Interviewer: A histidine on a strand of mouse small ribosomal subunit protein uS12m meets two helices of our starting minibinder, with basic and hydrophobic side chains nearby.

The target sequence is: MATLNQMHRLGPRKEPPKRLGPTEGRPQLKGVVLRTFIRKPKKPNSANRKCCRVRLSTGKEAVCFIPGEGHTLQEHHVVLVEGGRTQDLPGVKLKVVRGKYDCGHVQKKK

The starting binder is: PSKYERILLRGGLPERLYEVGALILIYVEVILEENADEKEEQRRFLREERERIKEGALRGYRALWEEYGASEEDRDRILDIIFDYFLQ

Designer: All structures and binding effects here are computed predictions, not measurements.

Interviewer: How does the first trial, A22->Q + E29->Y + E67->F, fare?

Designer: It is predicted to weaken binding greatly, so the start remains the working design. Binder E29 had a salt bridge with target R55, E67 hydrogen-bonded to target Y101, and A22 grazed target S57. Aromatic replacements cannot supply the glutamates' charge, a plausible cost, but the variant cannot be placed reliably.

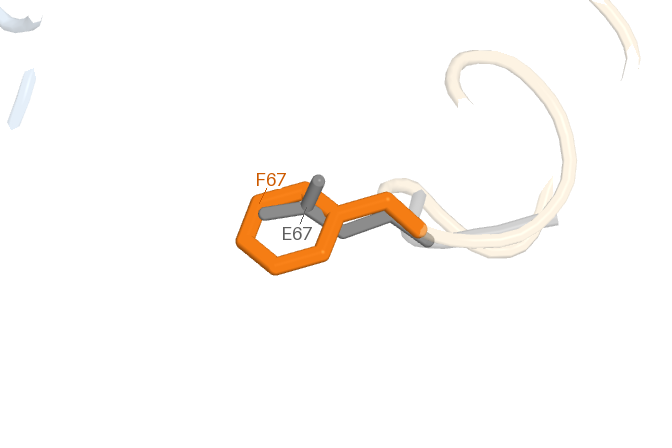
E67->F, with the old binder overlaid on the new pose, the old side chain gray and the new orange; no target residue (otherwise blue) is near enough to draw. The close-ups each come from a single predicted structure, whose polar contacts are dashed; the text follows the consensus of the predictions, so the two can differ.

Interviewer: What about S2->N + L25->Q?

Designer: The score is essentially unchanged, and neither is kept. In the binder's opening loop, asparagine trades serine's contact with target T58 for a hydrogen bond to the target S57 backbone. Binder position 25 has no lasting target contact.

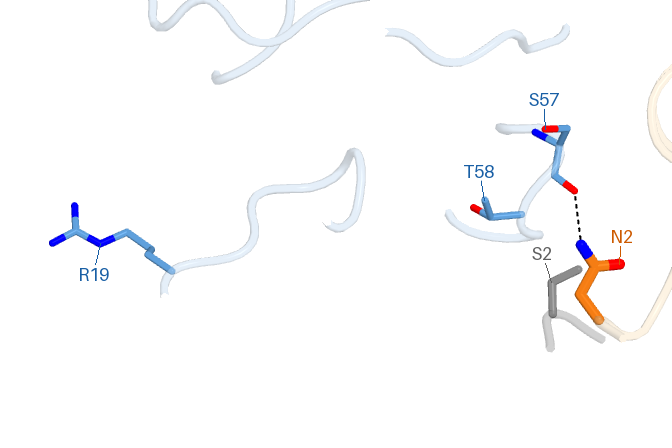
S2->N with target R19, S57 and T58.

Interviewer: And L23->V + Y68->D?

Designer: That is far inferior by the score. Binder L23, on helix 2, rested against target K30, G31 and S57, while Y68, on helix 3, hydrogen-bonded to that lysine. Both replacements may be too short, though no dependable pose emerges to check.

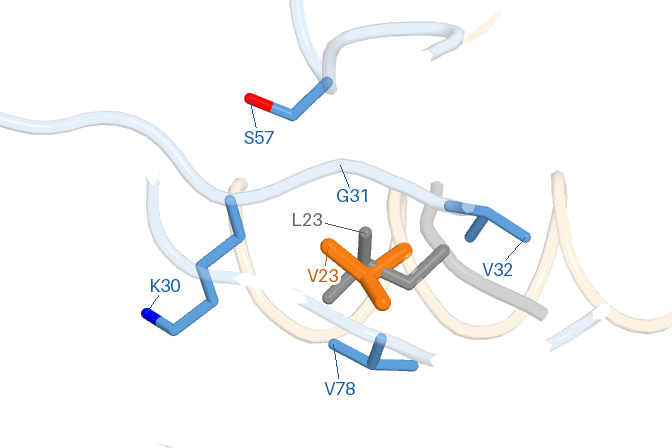
L23->V with target K30, G31, V32, S57 and V78.

Interviewer: What does S2->N + G56->E do?

Designer: It is predicted to strengthen binding and becomes the working design. Binder N2 now bonds to the target S57 backbone while retaining contact with T58. Binder position 56 stays off the interface, where glutamate may steady helix 3 better than glycine. Either change could be responsible.

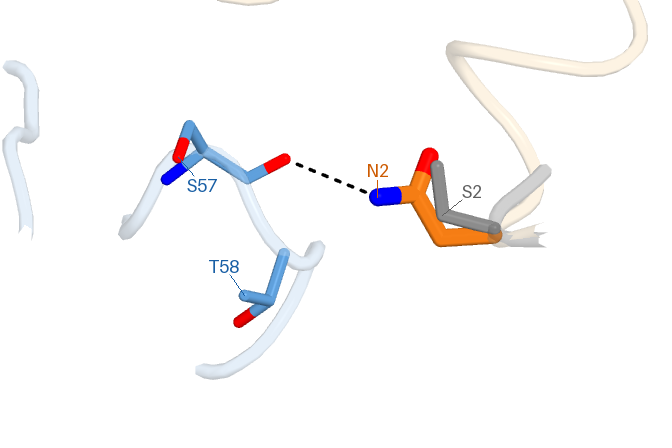
S2->N with target S57 and T58, the old binder overlaid on the new pose.

Interviewer: How about I31->V + N35->Q + E38->S?

Designer: It is slightly superior by the score, and all three carry forward. Binder position 31 only brushes target H76 before and after, and the others make no steady contact, so the interface doesn't explain the gain.

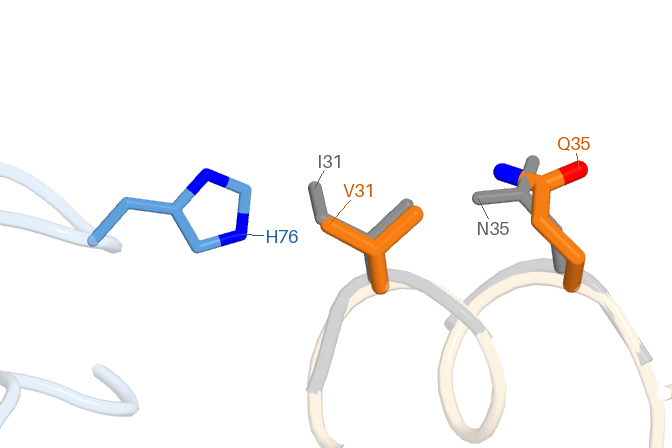
I31->V + N35->Q with target H76.

Interviewer: And L9->M + K54->R + D76->E?

Designer: Predicted binding is about level, so the working design stands. These conservative changes, on binder helices 1, 3 and 4, engage the target neither before nor after.

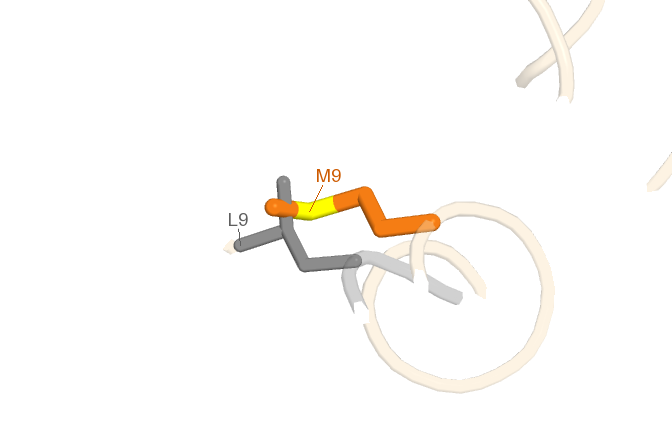
L9->M, with no target residue near enough to draw.

Interviewer: What happens with L25->Q + K54->R + D76->E?

Designer: By the model, this is less likely to bind. None of these positions holds the target, though binder E19 loses a salt bridge to target R26. Two changes are shared with the previous trial, so suspicion falls on L25->Q or the absence of L9->M. A polar glutamine might disturb the binder's own packing, although it was tolerated alongside S2->N.

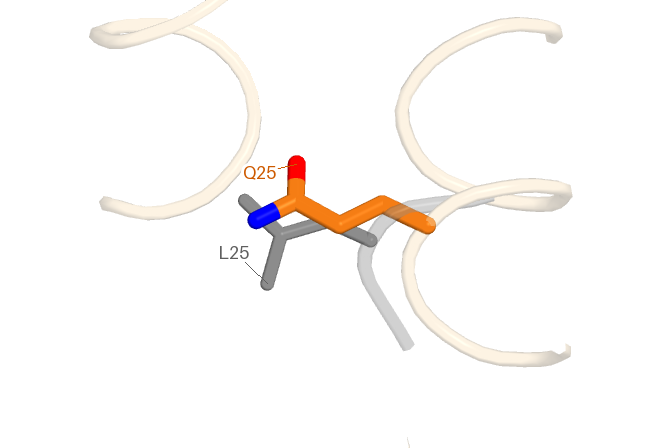
L25->Q, with no target residue near enough to draw.

Interviewer: What of Y27->I + R52->E?

Designer: The pair is predicted to weaken binding and is dropped. Binder Y27, on helix 2, lay against target H76, whereas isoleucine meets target V32. Losing an aromatic partner for the histidine may matter, but so may the charge reversal at binder position 52, outside the interface.

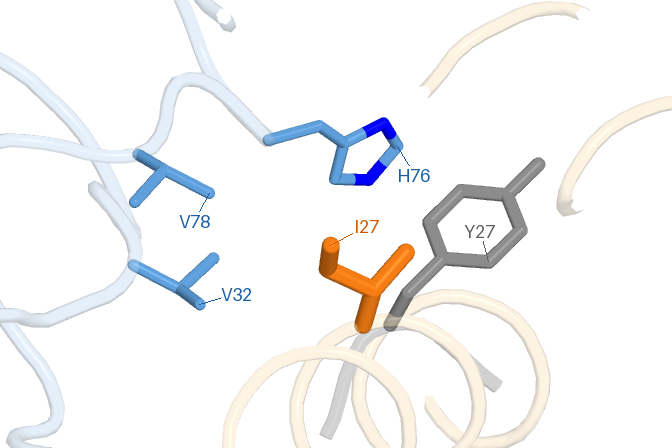
Y27->I with target V32, H76 and V78.

Interviewer: And L9->M + V20->L + Q42->R?

Designer: The model makes this slightly more likely to bind, and it becomes the working design. None of the three contacts the target steadily. Elsewhere, binder E19 gains a salt bridge with target K30, and binder L64 shifts from target V78 to Y101, so the benefit may be indirect.

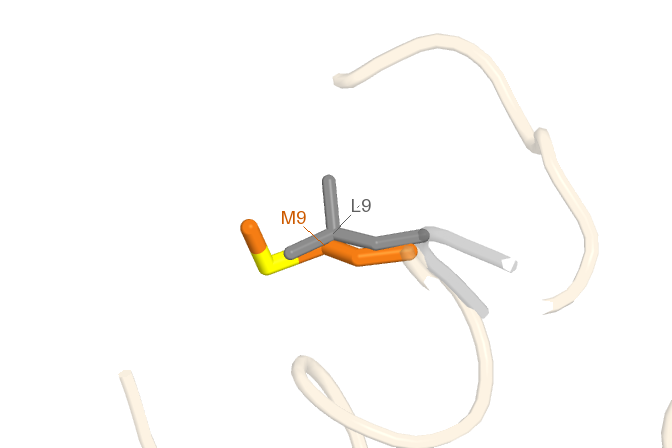
L9->M, with no target residue near enough to draw.

Interviewer: How does V30->T + R42->Q compare?

Designer: It is inferior by the score. Binder V30 made a hydrophobic contact with target L34; the more polar threonine meets target H76 instead. Salt bridges from binder E33 to target R55 and binder E67 to target K30 also disappear. Those losses may explain it, but the reversal at binder position 42 prevents blaming threonine alone.

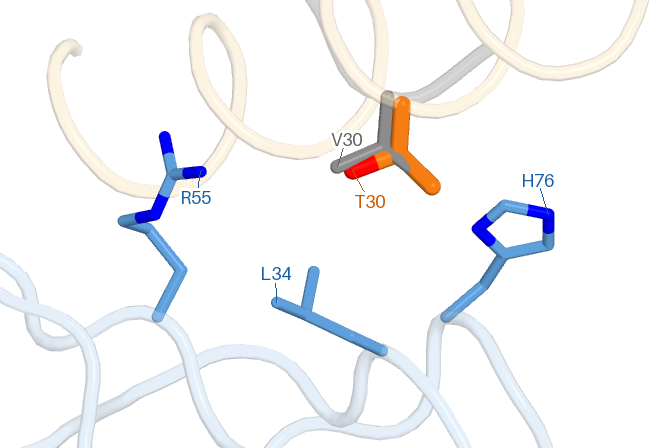
V30->T with target L34, R55 and H76.

Interviewer: What about E19->N + Y27->L?

Designer: Binding is predicted to weaken sharply. Neutral asparagine cannot keep the salt bridge to target K30, and leucine lacks the ring that leaned on target H76. Both are plausible costs, but there is no trustworthy pose.

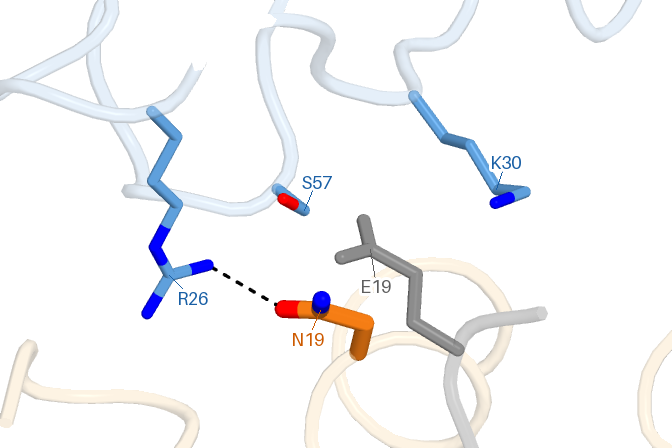
E19->N with target R26, K30 and S57.

Interviewer: And Y27->I + G60->K + Y61->D?

Designer: This is slightly inferior by the score and isn't kept. Isoleucine again leaves target H76 for V32. Binder Y61, on helix 3, bonded to the target H76 backbone and covered V78; aspartate does neither. The new binder K60 takes over both roles, where glycine had no contact, and pairs with target D102, which may cushion the loss.

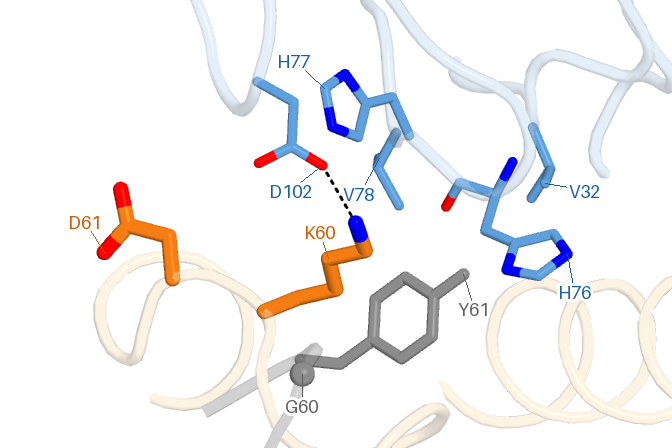
G60->K + Y61->D with target V32, H76, H77, V78 and D102.

Interviewer: Where does N2->T + E19->T land?

Designer: It is much less likely to bind, by the model. Binder N2 held target S57 and T58, and binder E19 paired with target K30. Short, uncharged threonine may serve neither role, though the variant's placement is too uncertain to tell.

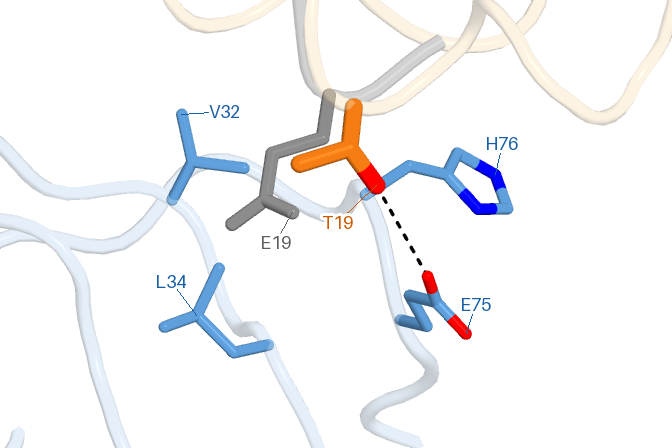
E19->T with target V32, L34, E75 and H76, the old binder overlaid on the new pose.

Interviewer: How about L25->V + V31->I + Y61->D?

Designer: By the score, it is far inferior. Binder position 25 stays off the target, and I31 touches target H76 and V106. Binder D61 abandons target H76 and V78 for Y101 and D102. With no lysine at binder position 60 to fill in, losing the tyrosine may cost more, but the other changes could contribute.

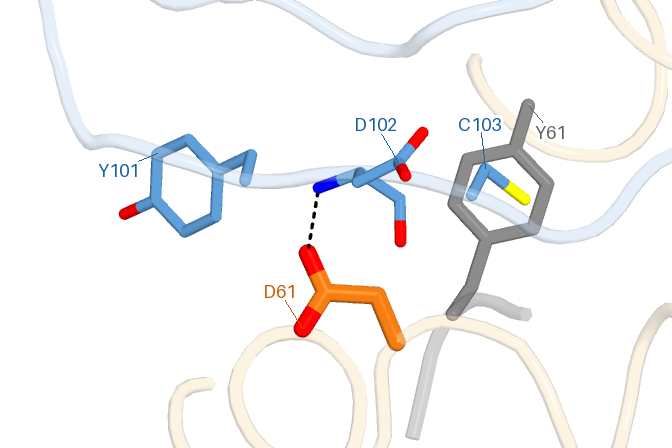
Y61->D with target Y101, D102 and C103, the old binder overlaid on the new pose.

Interviewer: And E19->D + Y27->Q + Y61->Q?

Designer: These are predicted to weaken binding greatly. The shorter binder D19 bonds to target S57 instead of pairing with K30. Binder Q27 reaches target V32, V78 and the H76 backbone, while binder Q61 keeps target V78 but bonds to D102. The new hydrogen bonds apparently cannot replace the rings and salt bridge.

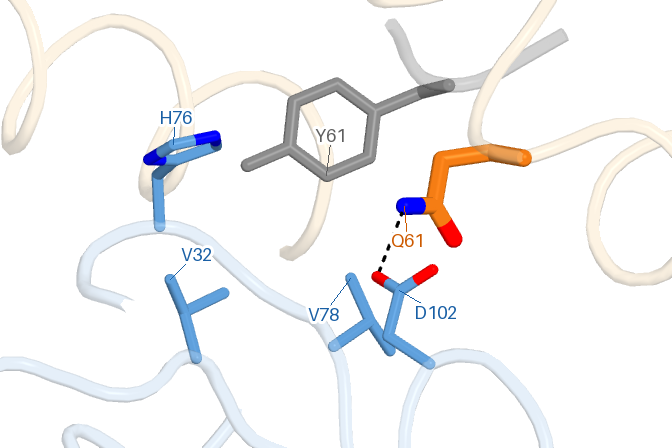
Y61->Q with target V32, H76, V78 and D102.

Interviewer: Which design is best overall?

Designer: The one carrying S2->N + L9->M + V20->L + I31->V + N35->Q + E38->S + Q42->R + G56->E. It is far superior to the start by the score, with a confidently predicted interface.

Its sequence is: PNKYERILMRGGLPERLYELGALILIYVEVVLEEQADSKEERRRFLREERERIKEEALRGYRALWEEYGASEEDRDRILDIIFDYFLQ

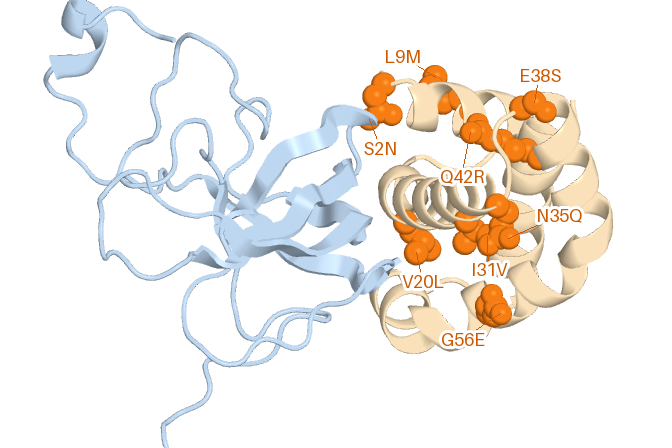
The whole final complex, target pale blue and binder pale orange, with side chains that differ from the start as orange spheres.

Interviewer: What does this target want from a binder?

Designer: The predictions favor tyrosines at binder positions 27 and 61 around target H76, one against the histidine and the other bonding to its backbone while covering V78. They favor glutamates facing the target's basic residues: binder E19 and E67 for K30, E29 and E33 for R55. Hydrophobic binder L23, I26 and V30 cover the target strand from K30 to L34, and binder L64 meets target Y101. Binder N2 and Y68 add hydrogen bonds to the target S57 backbone and K30, respectively.

The predictions disfavor combinations that remove those rings, neutralize or shorten the glutamates, shrink binder L23 or make binder V30 polar. Since every trial combines changes, each position's individual importance remains an inference.